# Side-chain swaps in a minibinder against a DUF192 protein

The target is a DUF192 domain-containing protein from a Candidatus Woesearchaeota archaeon.

Target sequence: MAMKNITRKSKLAECAVMCTSPLQKARGLIFRRRIKDEAYLFIFEKEAYVPLHMLFVFFPIDVLYLDGRKKVVEMKECFAPFAFYQPQKKARYVIELPAGTVKISRTRIGDAISF

Starting binder: DERMRRVMAKLLQIAQDAQRNYPDNPEINRLARELIRLVRYYLEHGDEGILEEIAETFIQLMAAIMESQ

A model of the two together, with the target as the first chain:
Amino acid sequence: MAMKNITRKSKLAECAVMCTSPLQKARGLIFRRRIKDEAYLFIFEKEAYVPLHMLFVFFPIDVLYLDGRKKVVEMKECFAPFAFYQPQKKARYVIELPAGTVKISRTRIGDAISF
Amino acid sequence: DERMRRVMAKLLQIAQDAQRNYPDNPEINRLARELIRLVRYYLEHGDEGILEEIAETFIQLMAAIMESQ
């Protein structure tokens, strides 16, 4: 199922890789070469602060943090390899995208995302 | 190199924090000890051949922590 920005009427990805289990979330993008037309979607049972790391991830990504209404509450563009990020907002969903996707899709805080 | 040394230092911190925060969880403690041993071996010998084992052990540790919550 494609991932779209409803507010901007733009596409974020052709499909989503669902990361719901602890193992899927822990593995994420570790040792992947690069993502192209895929999103990695992390689904949490309740809103929480979700710190991220790029240990063993060797390419930059864009990150969206969504609340329970699937609205963008925080973004991290061009999240670098080996970096850490502590979000300022709680999220119910975290979306990892190819770097540059936020800019191309014109995604902004408050936009509604479908998946 | 310098990036990889920083990664290894962070992995040690994560493993040691896991031991302190989950002292009664045998799987977390086993994985944390294993990760510490592998990271220290890497730092001592520079053996890039164990990086995949380090990453897999880290993945298993993080998953075990998530399951404990």

Every structure and every effect on binding described here is computed rather than measured.

## Arginine 3 to lysine and leucine 51 to lysine

Q: The binder's Arg3 rests on target Phe82, while its Leu51 grazes target Phe31. With both swapped to lysine, does the binder become less sticky?

A: No, it is predicted to be about equally sticky, so the starting design remains our baseline. Lys3 keeps the Phe82 contact, and Lys51 brushes target Phe31 and Phe56. Lysine's hydrocarbon stem may stand in adequately at both sites.

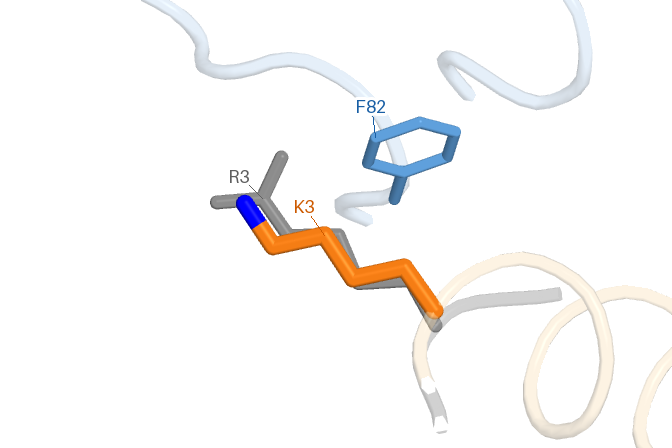
Arginine 3 to lysine beside target Phe82, with the old side chain gray, the new one orange and the target's residues blue. These views use one predicted model apiece and draw its polar contacts as dashes; the description keeps to bonds found in a majority of the models.

## Histidine 45 to tyrosine

Q: His45, on the binder's second helix, makes no lasting target contact. With tyrosine there, how does the candidate compare with the baseline?

A: It is predicted to bind comparably, and the swap is dropped. Tyr45 finds no steady partner either, which probably explains the tie.

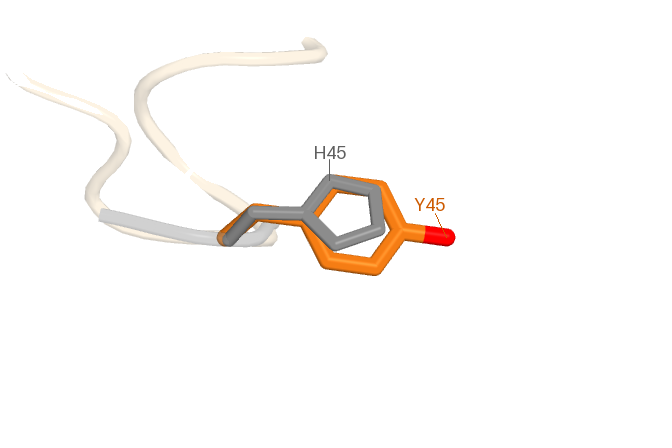
Histidine 45 to tyrosine, with no target residue near enough to draw.

## Glutamate 56 to lysine

Q: Glu56, on the binder's third helix, forms a salt bridge with target Arg27. How would you rate reversing its charge with lysine?

A: Neutral, by prediction, so Glu56 stays. Lys56 has no stable contact, while binder Leu11 picks up target Leu55. The salt bridge may contribute little, as is common where water competes for the charges.

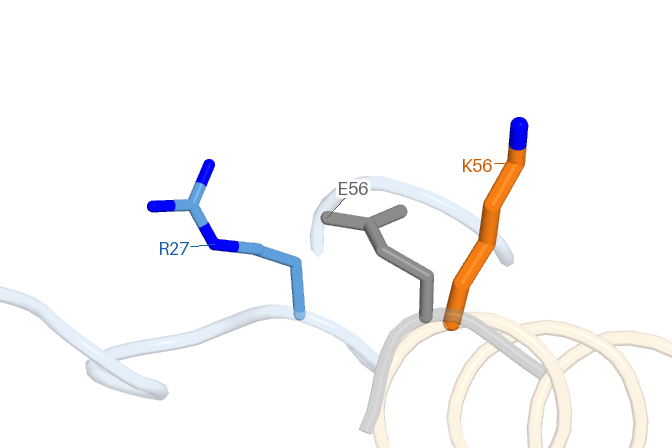
Glutamate 56 to lysine, alongside target Arg27.

## Lysine 10 to tyrosine and glutamine 60 to leucine

Q: Lys10, on the binder's first helix, lies against target Phe84, while Gln60 on its third has no steady partner. Does a candidate with Tyr10 and Leu60 outperform the baseline?

A: Yes, it is predicted to bind better, and both swaps carry forward. Tyr10 spans target Leu55 and Phe84, and Leu60 skims target Leu23. Both plausibly cover more hydrophobic surface, but neither can be credited alone.

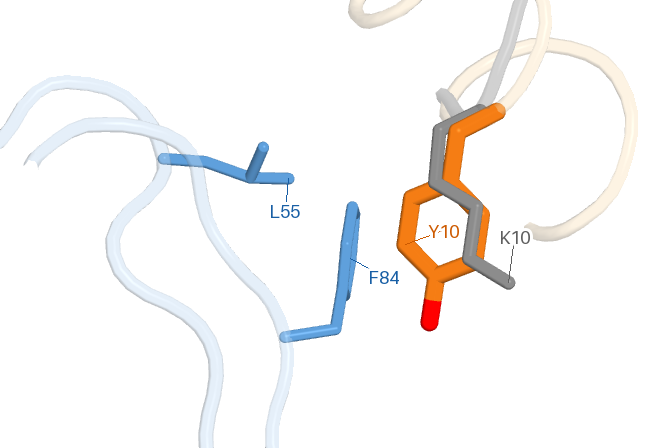
Lysine 10 to tyrosine, with target Leu55 and Phe84.

## Valine 7 to threonine

Q: Val7, on the binder's first helix, sits against target Leu55 and Phe82. Would you expect threonine to destabilise the complex?

A: No, the modelled complex is far more stable, and Thr7 joins the baseline. It contacts target Leu55, Phe56 and Phe82, but so does valine in the starting design, so contacts alone don't explain the gain. Threonine keeps valine's branched shape and adds a hydroxyl, a combination that may suit this spot.

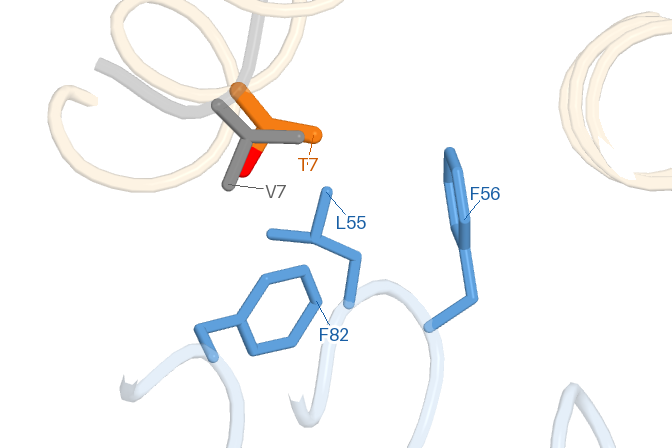
Valine 7 to threonine, among target Leu55, Phe56 and Phe82.

## Methionine 62 to serine

Q: Met62, on the binder's third helix, only grazes target Ala26. Does shrinking it to serine make the binder less sticky?

A: No, it is predicted to be stickier, and Ser62 is kept. The faint Ala26 contact persists, while binder Phe58 loses its contact with target Ile30. Removing bulk might let the helix settle differently, though the contacts offer no clear reason.

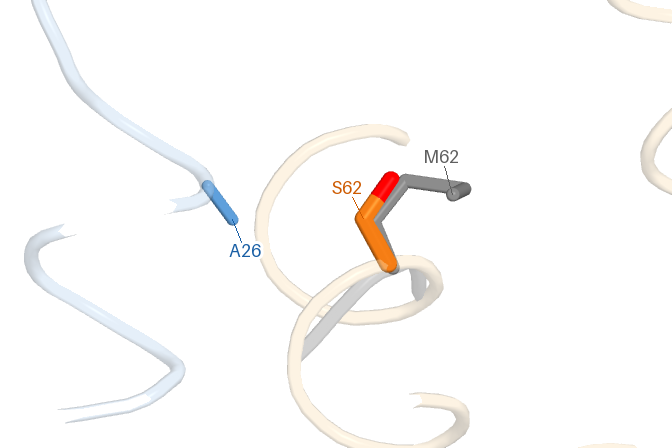
Methionine 62 to serine, next to target Ala26.

## Methionine 4 to arginine

Q: Met4, on the binder's first helix, leans on target Phe82. Following a swap to arginine, how does binding compare with the baseline?

A: Predicted binding is far worse, so Met4 stays. Arg4 holds no steady contact, although binder Phe58 regains target Ile30. A charged tip probably favors water over the place methionine occupies against the ring.

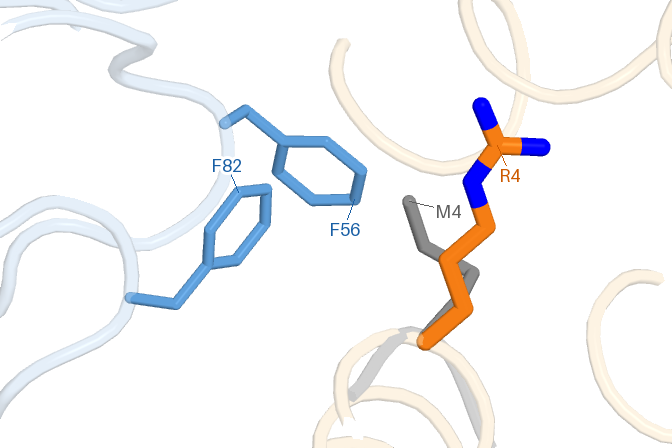
Methionine 4 to arginine, with target Phe56 and Phe82.

## Leucine 51 to isoleucine

Q: Leu51, on the binder's third helix, lightly touches target Phe31 and Phe56. How does isoleucine rate as a replacement?

A: Harmful to predicted binding, so leucine remains. Ile51 makes the same light contacts, which leaves the loss unexplained. Since lysine is tolerated in the earlier double swap, the trouble may be isoleucine's branch near the backbone, which helices accommodate less readily.

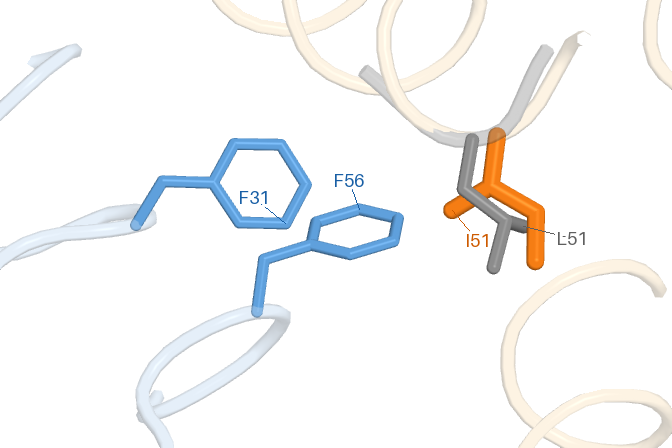
Leucine 51 to isoleucine, near target Phe31 and Phe56.

## Isoleucine 59 to tyrosine

Q: Ile59, on the binder's third helix, nestles among target Ala26, Arg27 and Ile30. Does a candidate with tyrosine here outperform the baseline?

A: No, it is predicted to underperform by a wide margin, and Ile59 stays. The candidate cannot be placed reliably on the target, so its contacts are unknown. The ring is probably too large for the space isoleucine fills.

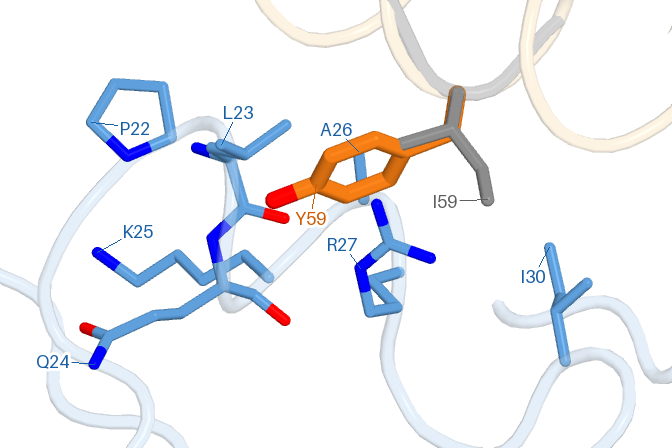
Isoleucine 59 to tyrosine, overlaid on the earlier design's pose, with target residues including Ala26, Arg27 and Ile30.

## Leucine 11 to valine

Q: Leu11, on the binder's first helix, presses against target Phe56. Would you expect valine to destabilise the complex?

A: Yes, the prediction is a large loss of stability, so Leu11 is retained. Val11 only just reaches target Leu55 and Phe56, and binder Met8 now meets Phe56. Valine is hydrophobic too, but apparently too short.

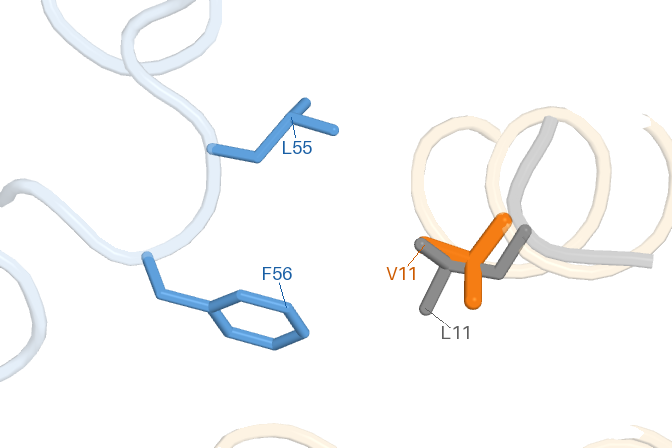
Leucine 11 to valine, beside target Leu55 and Phe56.

## Threonine 7 to serine

Q: In the baseline, binder Thr7 rests on target Leu55 and Phe56. With serine instead, does the binder become less sticky?

A: Yes, far less sticky by prediction, and threonine stays. Ser7 merely brushes target Leu55 and Phe82. Serine keeps the hydroxyl but lacks the methyl group, suggesting that this carbon supplies important packing.

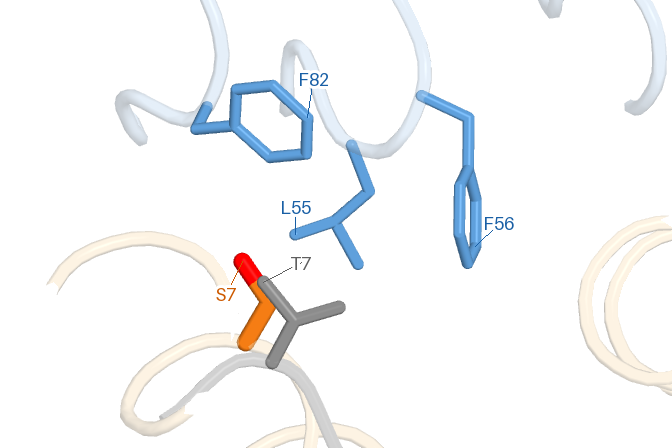
Threonine 7 to serine, with target Leu55, Phe56 and Phe82.

## Phenylalanine 58 to glutamine

Q: Phe58, on the binder's third helix, lies against target His53 and Leu55. How does a candidate with glutamine compare with the baseline?

A: It is predicted to bind worse and is set aside. Gln58 makes only glancing contact with target Ile30 and His53, while binder Ile54 meets target Phe56. A flexible amide likely covers this patch less well than a broad, nonpolar ring.

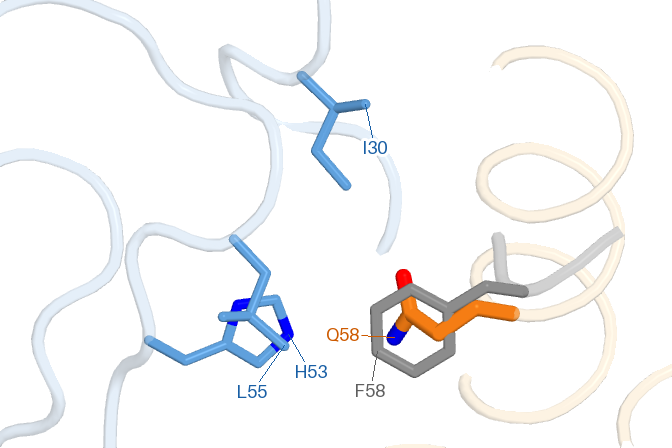
Phenylalanine 58 to glutamine, near target Ile30, His53 and Leu55.

## Arginine 3 to methionine

Q: Arg3, near the start of the binder's first helix, still rests on target Phe82. How would you rate uncharged methionine here?

A: Neutral for computed binding, so the baseline is unchanged. Met3 keeps the contact, and binder Ile54 picks up target Phe56. With arginine, lysine and methionine all tolerated, the contact seems to rely on a long stem more than on charge.

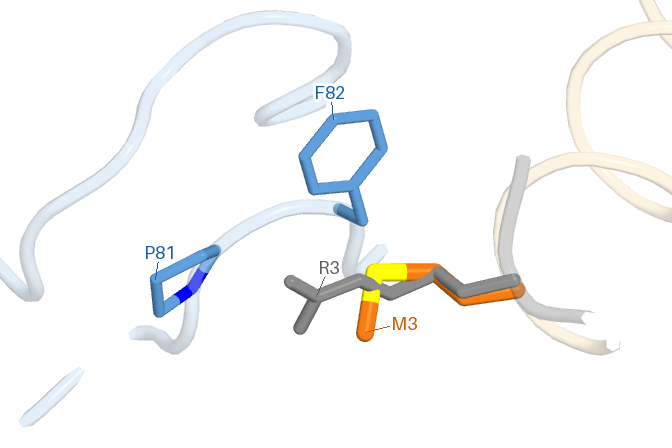
Arginine 3 to methionine, alongside target Pro81 and Phe82.

## Glutamate 52 to arginine

Q: Glu52, on the binder's third helix, sits against target Phe31. Does a candidate with arginine outperform the baseline?

A: Yes, predicted binding improves, and Arg52 carries forward. Its partner is still Phe31. A positive charge can interact favorably with an aromatic face, which may explain its advantage over glutamate.

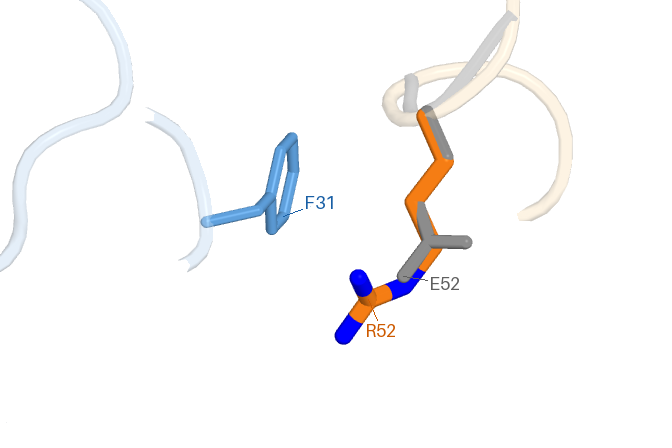
Glutamate 52 to arginine, beside target Phe31.

## Threonine 7 to glycine

Q: Binder Thr7 contacts target Leu55 and Phe56. Would you expect glycine at this position to destabilise the complex?

A: Yes, the complex is predicted to be far less stable, so Thr7 remains. Gly7 scarcely reaches Leu55, although binder Met8 and Leu11 gain contacts with target Phe56 and Leu55, respectively. Glycine likely leaves a gap and may also loosen the helix.

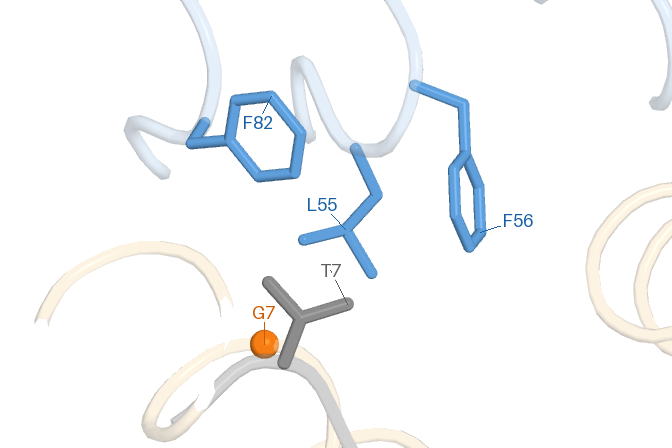
Threonine 7 to glycine, among target Leu55, Phe56 and Phe82.

## Arginine 52 to tyrosine

Q: Binder Arg52 lies against target Phe31. Following a swap to tyrosine, how does binding compare with the baseline?

A: It is predicted to be worse, and arginine stays. Tyr52 also rests on Phe31, so contact alone doesn't distinguish them. Arginine's lead over both tyrosine and glutamate suggests that positive charge helps here.

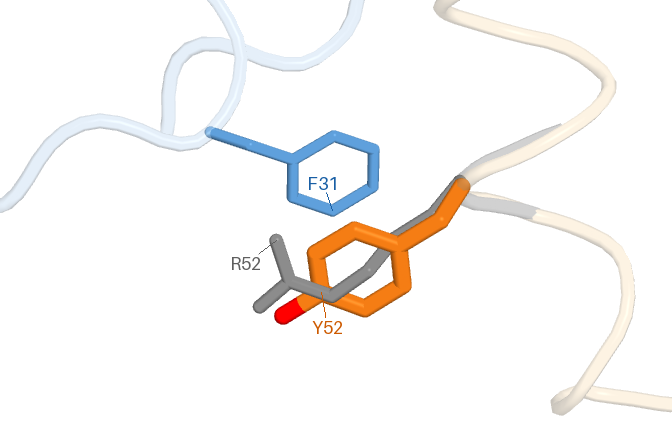
Arginine 52 to tyrosine, next to target Phe31.

## What this target wants from a binder

The best design overall: DERMRRTMAYLLQIAQDAQRNYPDNPEINRLARELIRLVRYYLEHGDEGILREIAETFILLSAAIMESQ

It carries Thr7, Tyr10, Arg52, Leu60 and Ser62. Its interface is modelled with confidence, and it is predicted to bind far better than the starting design.

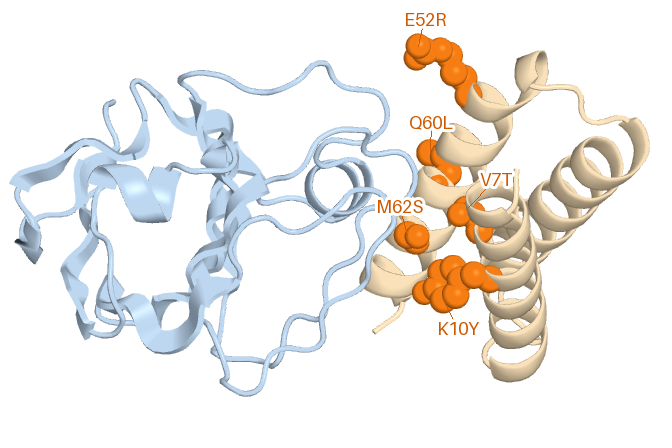
The final complex, with the target pale blue, the binder pale orange and side chains that differ from the start as orange spheres.

The predictions favor two helices with closely fitted, largely nonpolar contacts. The binder's first helix covers target Leu55, Phe56, Phe82 and Phe84. It does best with uncharged methionine at 4, threonine's methyl and hydroxyl together at 7, and leucine's reach at 11. Aromatic Tyr10 is favored jointly with Leu60, while position 3 accepts several long side chains.

On the binder's third helix, the predictions favor positive Arg52 against target Phe31, aromatic Phe58 against target His53 and Leu55, and compact, hydrophobic Ile59 among target Ala26, Arg27 and Ile30. Small serine beats methionine at 62, and the Glu56 salt bridge appears dispensable. Binder Ala55, Ala63, Met66 and Glu67 also line the interface, but their preferences are untested.

The swaps to avoid, judging by the largest predicted losses, are arginine at binder position 4, shorter side chains at 7 or 11, and a bulky ring at 59. Isoleucine at 51, tyrosine at 52 and glutamine at 58 are also disfavored.